The target is a bacterial acyl carrier protein.

Target sequence: MTNLEKYNSAFIEVFEVSEEQLNSELVYQSVNTWDSVGHMQLIAELEDTYDIMMDTDDIIDFSSYEKGKEIMKKYEVEL

Starting nanobody, numbered sequentially along its chain: QVQLQESGGGLVQPGGSLRLSCAASGFAISSRNMYWVRQAPEKGLEWVSTIRKRGGHKYYKDSVKGRFTVSRDNAKNTLYLQMNSLKPEDAAQYYCATFVRIGGKSKLYRGQGTQVTVSS

Here is the predicted structure of the unmutated complex.
Amino acid sequence: MTNLEKYNSAFIEVFEVSEEQLNSELVYQSVNTWDSVGHMQLIAELEDTYDIMMDTDDIIDFSSYEKGKEIMKKYEVEL
Amino acid sequence: QVQLQESGGGLVQPGGSLRLSCAASGFAISSRNMYWVRQAPEKGLEWVSTIRKRGGHKYYKDSVKGRFTVSRDNAKNTLYLQMNSLKPEDAAQYYCATFVRIGGKSKLYRGQGTQVTVSS
Repeated sequence: MTNLEKYNSAFIEVFEVSEEQLNSELVYQSVNTWDSVGHMQLIAELEDTYDIMMDTDDIIDFSSYEKGKEIMKKYEVEL
Repeated sequence: QVQLQESGGGLVQPGGSLRLSCAASGFAISSRNMYWVRQAPEKGLEWVSTIRKRGGHKYYKDSVKGRFTVSRDNAKNTLYLQMNSLKPEDAAQYYCATFVRIGGKSKLYRGQGTQVTVSS
């Protein structure tokens, strides 16, 4: 699987969203499943997928599907 | 199998303290990210704190930062939450939790919880 496919799969699995929902409107709390528990679940899934440890500031700043793509560059994950 | 059992809840006044414990069995507590989550009546689960499997790095929701401390004792296979300066809004059923894979999906596994009540 490509890095983008792994990234997308994490969102689909954790938030139970469709591929069509993976866009700029997918932000924290835009779906019921992206609450505080779901957020930590997504972070944990991404950290396991890419074998990284995200800084606290990056976890807080991870506010949307699109913003997350920019954050992953810090950890050498090109999407 | 993985089991989690919380204890240490009770009734305290505002400004008081409690220390919650979570006895784990079926896995080493240091091998997984461990979480404290809570649920107030008629509300969904709310994340409170994380302690990571590697290095034991600790994260807190903003409203409890500086008041709550998560920790673990690997020899006793036990997770702790020290709660100081408790407020009425902290009253909830508290659970320790971890994510497990069931049927290819990651699911939050939690114990039965321990009740924290904050009232004068």

All structures and effects on binding described here are computed predictions, not measurements.

## Round 1: K58→T + S106→N

The K58→T + S106→N variant is predicted to bind better than the starting design, and both substitutions are carried forward. In the binder's CDR3, S106 hydrogen-bonds to target Q41 through its backbone. Asparagine keeps that bond and adds hydrogen bonds to target E45 and D48, whose carboxylates suit an amide donor. Elsewhere, binder K105 settles against target E13, and binder R54 loses its salt bridge to target D51. Position 58 in CDR2 makes no lasting contact in either form, so N106 is the likelier source of the gain, though it is not tested alone.

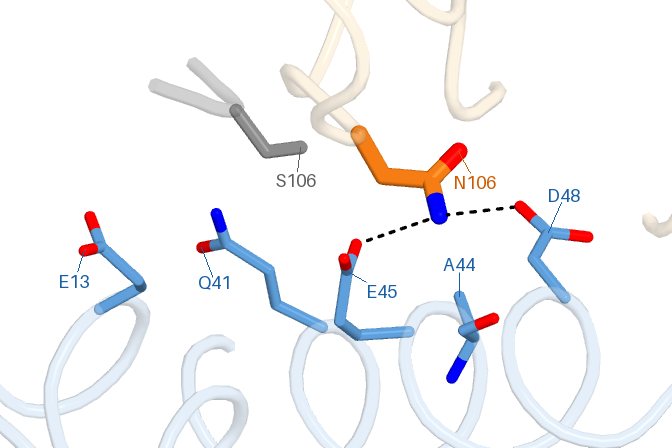
S106→N beside target E13, Q41, A44, E45 and D48, with the old side chain gray, the new one orange and target residues blue. These views use one predicted model apiece and draw its polar contacts as dashes; the text follows the consensus of the predictions, so the two can differ.

## Round 2: R101→N + G104→I

With R101→N + G104→I, the modelled association deteriorates relative to the best design so far, and the pair is dropped. R101 in CDR3 forms salt bridges with target E45 and D48, whereas the shorter, neutral asparagine finds no steady partner. Binder position 104 merely trades a glancing contact with target E45 for one with E13. Other contacts rearrange, with binder F99 leaving target M40, but the lost charge pairing is the most plausible cause.

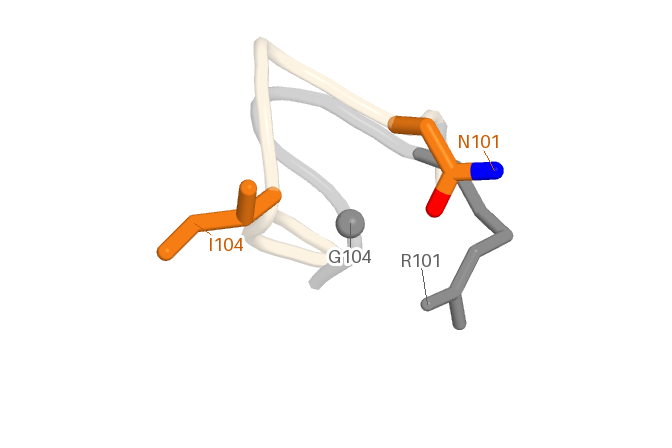
R101→N + G104→I, with the old binder laid onto the new pose and no target residue near enough to draw.

## Round 3: H57→Y + N106→L

After H57→Y + N106→L, the binder is expected to hold the target more tightly than the best design so far does, and both substitutions are kept. L106 retains the backbone bond to target Q41 but exchanges asparagine's other hydrogen bonds for packing against target A44 and E45. This helical surface, although acidic, offers a methyl group and glutamate methylenes that may suit leucine well. In CDR2, Y57 brushes target T56 where histidine had no stable contact, and may also contribute.

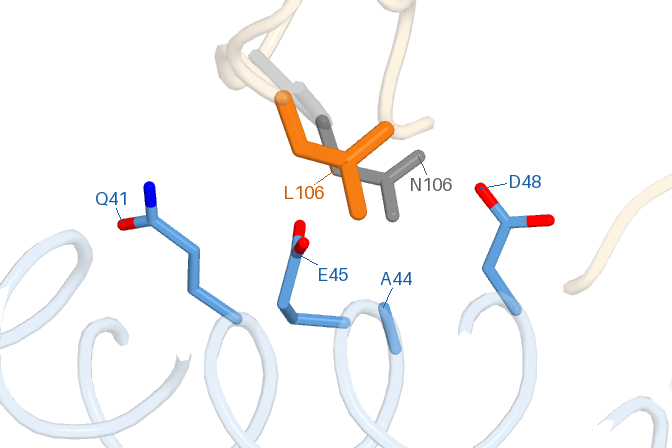
N106→L with target Q41, A44, E45 and D48.

## Round 4: K53→M + L106→H

The K53→M + L106→H variant is predicted to associate far less readily than the best design so far, and is set aside. Methionine gives up the faint contact of CDR2's K53 with target M53. H106 keeps leucine's contacts, adds packing on target D48 and hydrogen-bonds to E45, so the contacts do not explain the large loss. Removing a positive charge near an acidic target, or partly burying a polar ring, could be responsible.

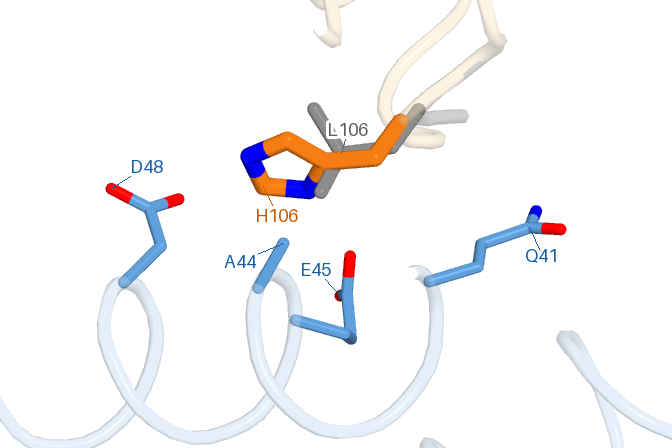
L106→H with target Q41, A44, E45 and D48.

## Round 5: Y59→D + R101→N

For the Y59→D + R101→N variant, computed binding is far worse, so the best design so far stands. Y59 in CDR2 lies across target M40, T56 and I59. Aspartate replaces this packing with a hydrogen bond to T56 and brings a charge to a largely nonpolar patch. Binder N101 again forfeits the salt bridges to target E45 and D48, while binder L106 slips off target A44. Both substitutions probably cost something, in unknown shares.

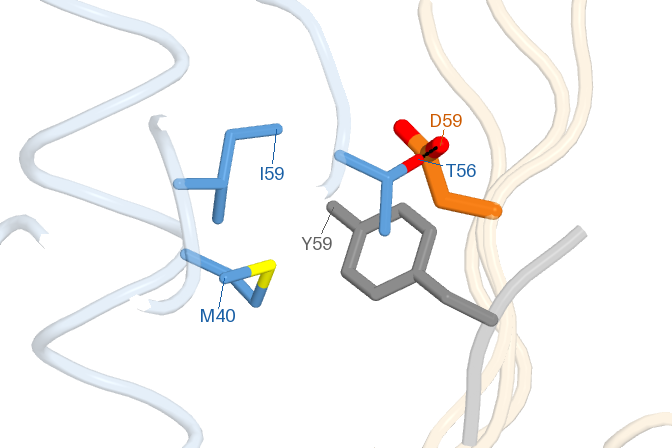
Y59→D with target M40, T56 and I59.

## Round 6: K105→R + L106→P

With K105→R + L106→P, the predicted association deteriorates sharply, and neither substitution is retained. R105 in CDR3 gains a salt bridge to target E16, which lysine only grazes. P106 keeps the backbone bond to target Q41 but now leans on that residue in place of A44 and E45. Binder Y35 and Y59 also lose target M40, and binder F99 loses A44. Proline's constrained backbone may reshape the loop and disturb packing well beyond its own position.

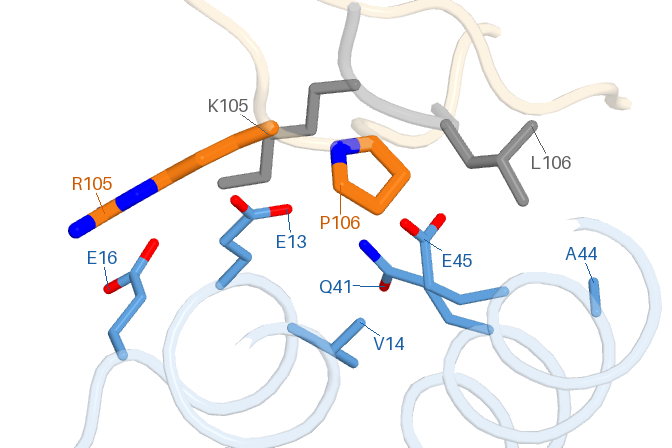
K105→R + L106→P with target E13, V14, E16, Q41, A44 and E45.

## Round 7: F99→T + L108→F

After F99→T + L108→F, the modelled binder holds the target far more loosely than the best design so far does, and the pair is rejected. F99 in CDR3 covers target M40, Q41 and A44, neighbours on a helix face that the small threonine fails to engage. Binder F108 packs against target V37 and Q41, where leucine only skimmed V37, but binder L106 loses its backbone bond to Q41. A ring at 108 apparently cannot make up for the one removed from 99.

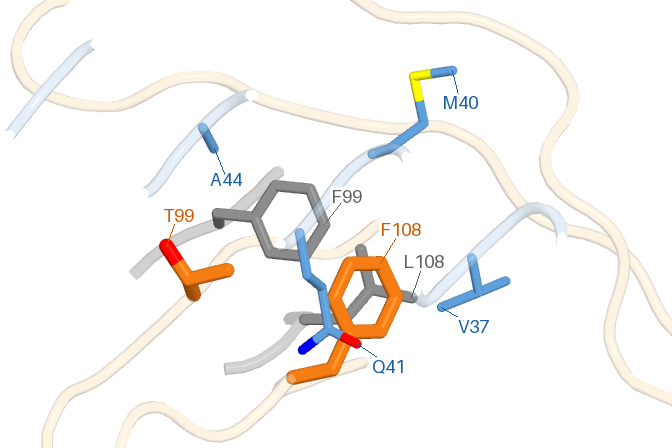
F99→T + L108→F with target V37, M40, Q41 and A44.

## Round 8: Y59→I + K105→R

The Y59→I + K105→R variant is expected to associate about as readily as the best design so far, which stays in place. Isoleucine at binder position 59 still rests on target T56 and I59, though no longer on M40. Binder R105 adds a salt bridge to target E16 and a hydrogen bond to the backbone of E13. A nonpolar side chain may be enough at 59, unless the arginine is masking a loss.

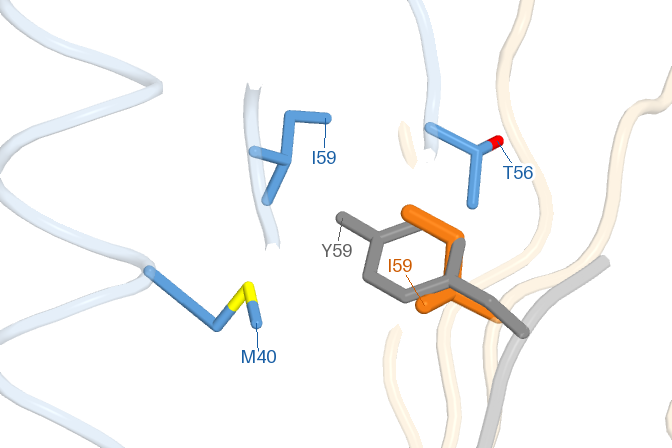
Y59→I with target M40, T56 and I59.

## Round 9: R54→L + K105→R

For the R54→L + K105→R variant, predicted binding is essentially unchanged, and the pair is not adopted. Leucine loses the marginal contact of CDR2's R54 with target M53, and binder R52 also stops packing there. This time R105 only brushes target E13 and forms no salt bridge. Both substituted positions seem to sit at the tolerant edge of the interface.

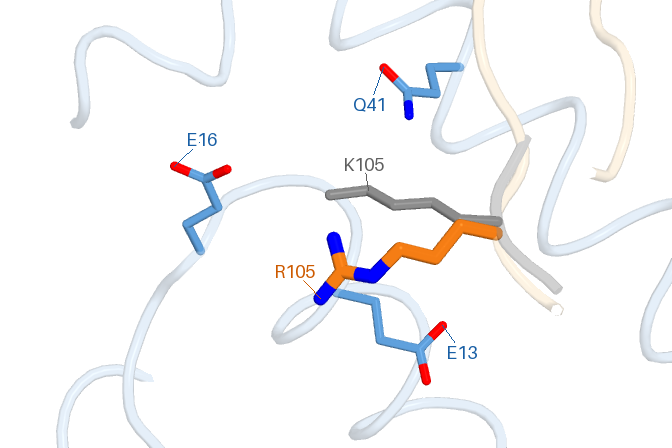
K105→R with target E13, E16 and Q41.

## Round 10: Y57→K + F99→Y

With Y57→K + F99→Y, the computed association weakens greatly, leaving the best design so far unchanged. K57 loses tyrosine's light touch on target T56. Y99 preserves the packing on target M40, Q41 and A44 and adds a hydrogen bond to the Q41 backbone, while binder Y35 loses M40. The hydroxyl may cost more to strip of water than its bond repays, although the lysine could share the blame.

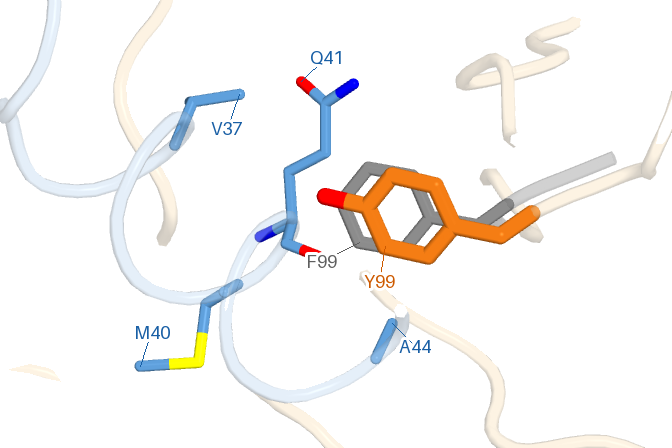
F99→Y with target V37, M40, Q41 and A44.

## Round 11: Y57→L + F99→W

After Y57→L + F99→W, the binder is predicted to hold on about as tightly as the best design so far, and does not replace it. W99 covers the same target residues as phenylalanine and extends to V37. L57 has no persistent contact, and binder R52 comes away from target M53. The site at 99 appears to accept a larger ring, and the touch of Y57 on target T56 looks dispensable.

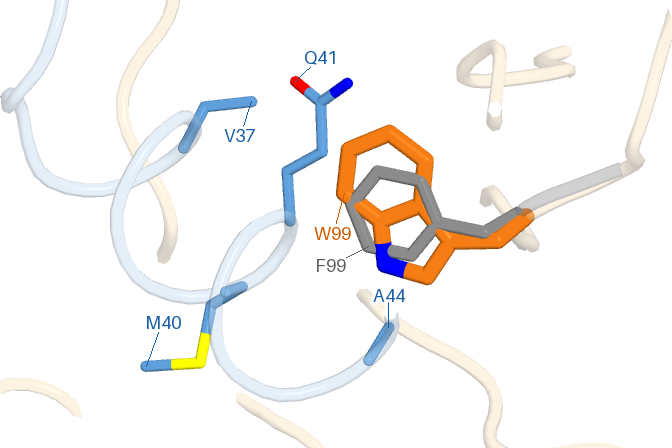
F99→W with target V37, M40, Q41 and A44.

## Round 12: F99→W + L106→Y

The F99→W + L106→Y variant is computed to associate far less readily than the best design so far, and is discarded. The pose shifts: W99 engages target V37 and Q41 but misses M40 and A44, while Y106 leaves A44 to lie against target V14, Q41 and E45. Despite new polar contacts, binder R101 loses its salt bridge to target E45, and binder L45 and Y59 lose target V37 and T56, respectively. Since tryptophan is tolerated in round 11, the likely difficulty is Y106, or crowding between the enlarged rings.

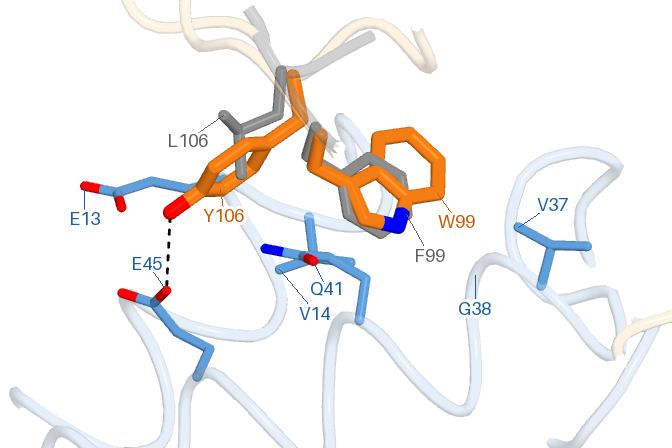
F99→W + L106→Y with target E13, V14, V37, G38, Q41 and E45, the old binder laid onto the new pose.

## Round 13: R52→Y + R54→M

For the R52→Y + R54→M variant, modelled binding is far worse, and both arginines stay. R52 in CDR2 forms a salt bridge with target E47, packs against target M53 and hydrogen-bonds to the backbone of target M54. Tyrosine keeps these partners but meets E47 with a neutral hydrogen bond and packing, while the binder's new methionine rests on target M53. The contacts hardly account for so large a loss. Fitting a rigid ring here, or removing two positive charges together, may be costly.

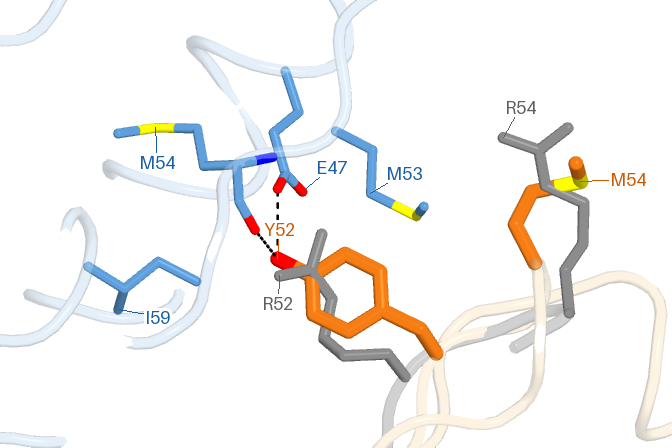
R52→Y + R54→M with target E47, M53, M54 and I59.

## Round 14: R52→G + L106→A

With R52→G + L106→A, the predicted association falls off steeply, and the pair is dropped. Glycine abandons the arginine's contacts with target E47, M53 and M54, although binder Y57 steps in at E47 and M53. A106 keeps the backbone bond to target Q41 but no longer packs against A44 and E45. Either truncation could explain the result, and glycine may also loosen CDR2.

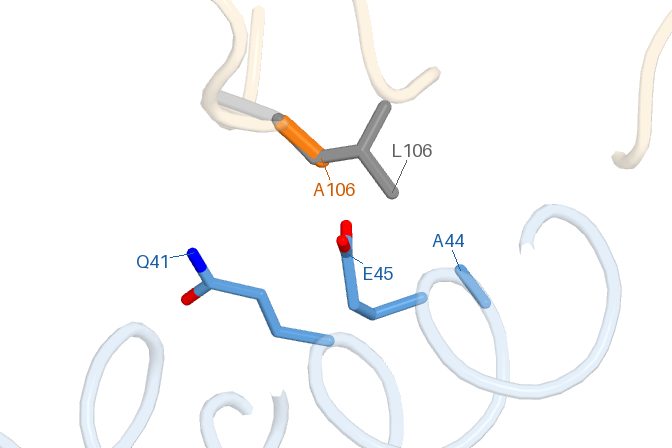
L106→A with target Q41, A44 and E45.

## Round 15: R54→F + F99→Y

After R54→F + F99→Y, the binder is expected to hold the target much more loosely than the best design so far does, so neither is kept. F54, like arginine, only skims target M53. Y99 retains the ring's packing and hydrogen-bonds to the backbones of target V37 and Q41, so no lost contact explains the decline. Tyrosine at 99 now fares badly with two different partners, strengthening the inference that its hydroxyl is unwelcome against this helix.

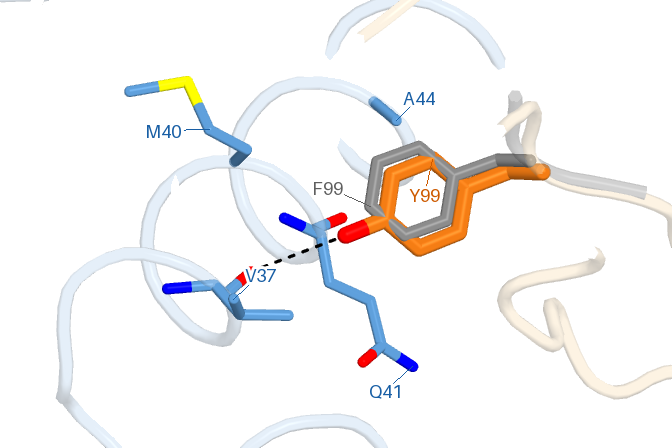
F99→Y with target V37, M40, Q41 and A44.

## Round 16: S30→R + R52→Q

The S30→R + R52→Q variant is predicted to associate more readily than the best design so far, and takes its place. Q52 keeps the hydrogen bond to the backbone of target M54 while giving up the E47 salt bridge and M53 packing. Binder N33 in CDR1 now hydrogen-bonds to target E47. Position 30, also in CDR1, makes no stable contact before or after. A slim, flexible amide may fit well at 52 while R30 preserves the binder's net charge, but their effects cannot be separated.

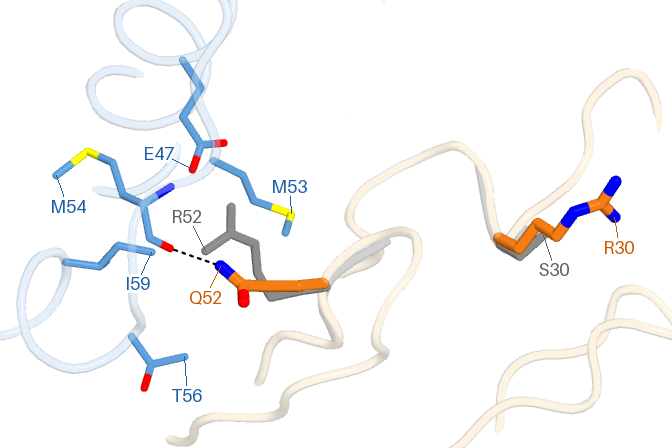
S30→R + R52→Q with target E47, M53, M54, T56 and I59.

## Round 17: N33→S + K105→R

For the N33→S + K105→R variant, computed binding is about level with the best design so far, which is retained. The shorter serine loses the hydrogen bond to target E47, while R105 gains one to the backbone of target E13. Either these changes offset each other or neither bond matters much.

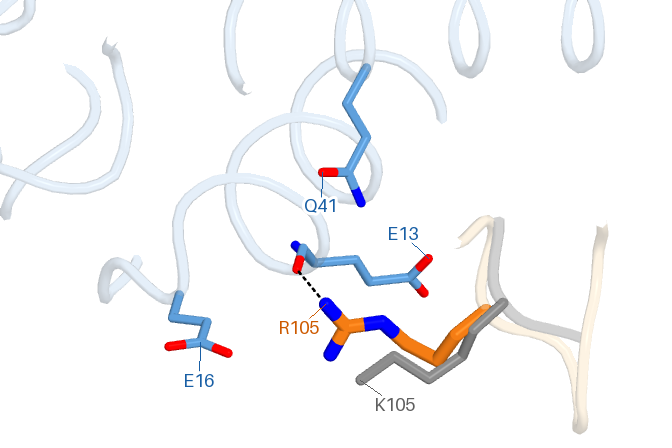
K105→R with target E13, E16 and Q41.

## Round 18: I29→V + K105→R

With I29→V + K105→R, the modelled association seems to hold steady, and the pair is not adopted. Neither isoleucine nor valine at CDR1 position 29 has a lasting target contact, and arginine at 105 grazes target E13 just as lysine does. Such conservative changes outside the core plausibly leave recognition undisturbed.

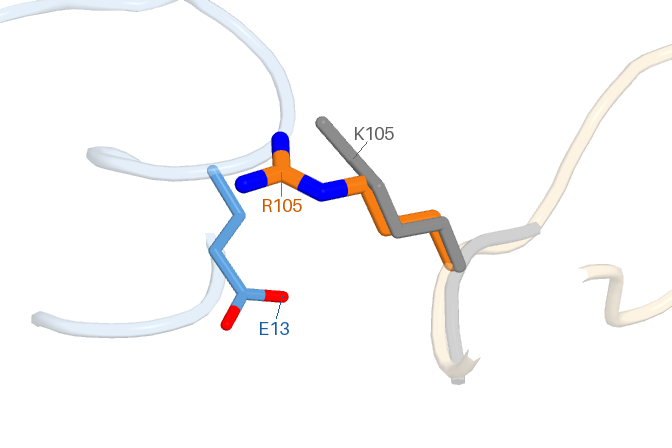
K105→R with target E13.

## The final design and what the target favors

The best design overall comes from round 16 and carries S30→R + R52→Q + H57→Y + K58→T + S106→L. It is predicted to bind far better than the starting nanobody, with a confidently modelled interface.

Final sequence: QVQLQESGGGLVQPGGSLRLSCAASGFAIRSRNMYWVRQAPEKGLEWVSTIQKRGGYTYYKDSVKGRFTVSRDNAKNTLYLQMNSLKPEDAAQYYCATFVRIGGKLKLYRGQGTQVTVSS

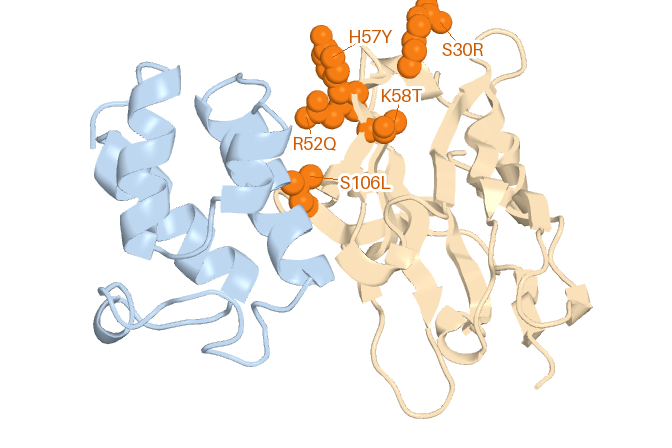
The whole final complex, with the target pale blue, the binder pale orange and side chains that differ from the start as orange spheres.

The predictions favor nonpolar packing on the target helix bearing M40, Q41 and A44, with positive charge beside it. Binder position 99 is best served by an aromatic ring without a hydroxyl, 106 by leucine, and 101 by arginine facing target E45 and D48. At binder position 59, tyrosine or perhaps isoleucine suits target T56 and I59. At 52, a flexible hydrogen-bond donor reaches the backbone of target M54, with glutamine preferred when accompanied by R30. Binder Y35 and framework residues L45 and W47, never varied, complete the contact around target S36, V37 and M40.

Because substitutions come in pairs, these preferences remain inferences. The predictions disfavor threonine or tyrosine at 99; histidine, proline, tyrosine or alanine at 106; asparagine at 101; aspartate at 59; and glycine or tyrosine at 52. Arginine at 105 brings no evident benefit. Added hydrogen bonds often accompany weaker predicted binding here, so the favored course is to preserve the fit of the nonpolar core before adding polar contacts.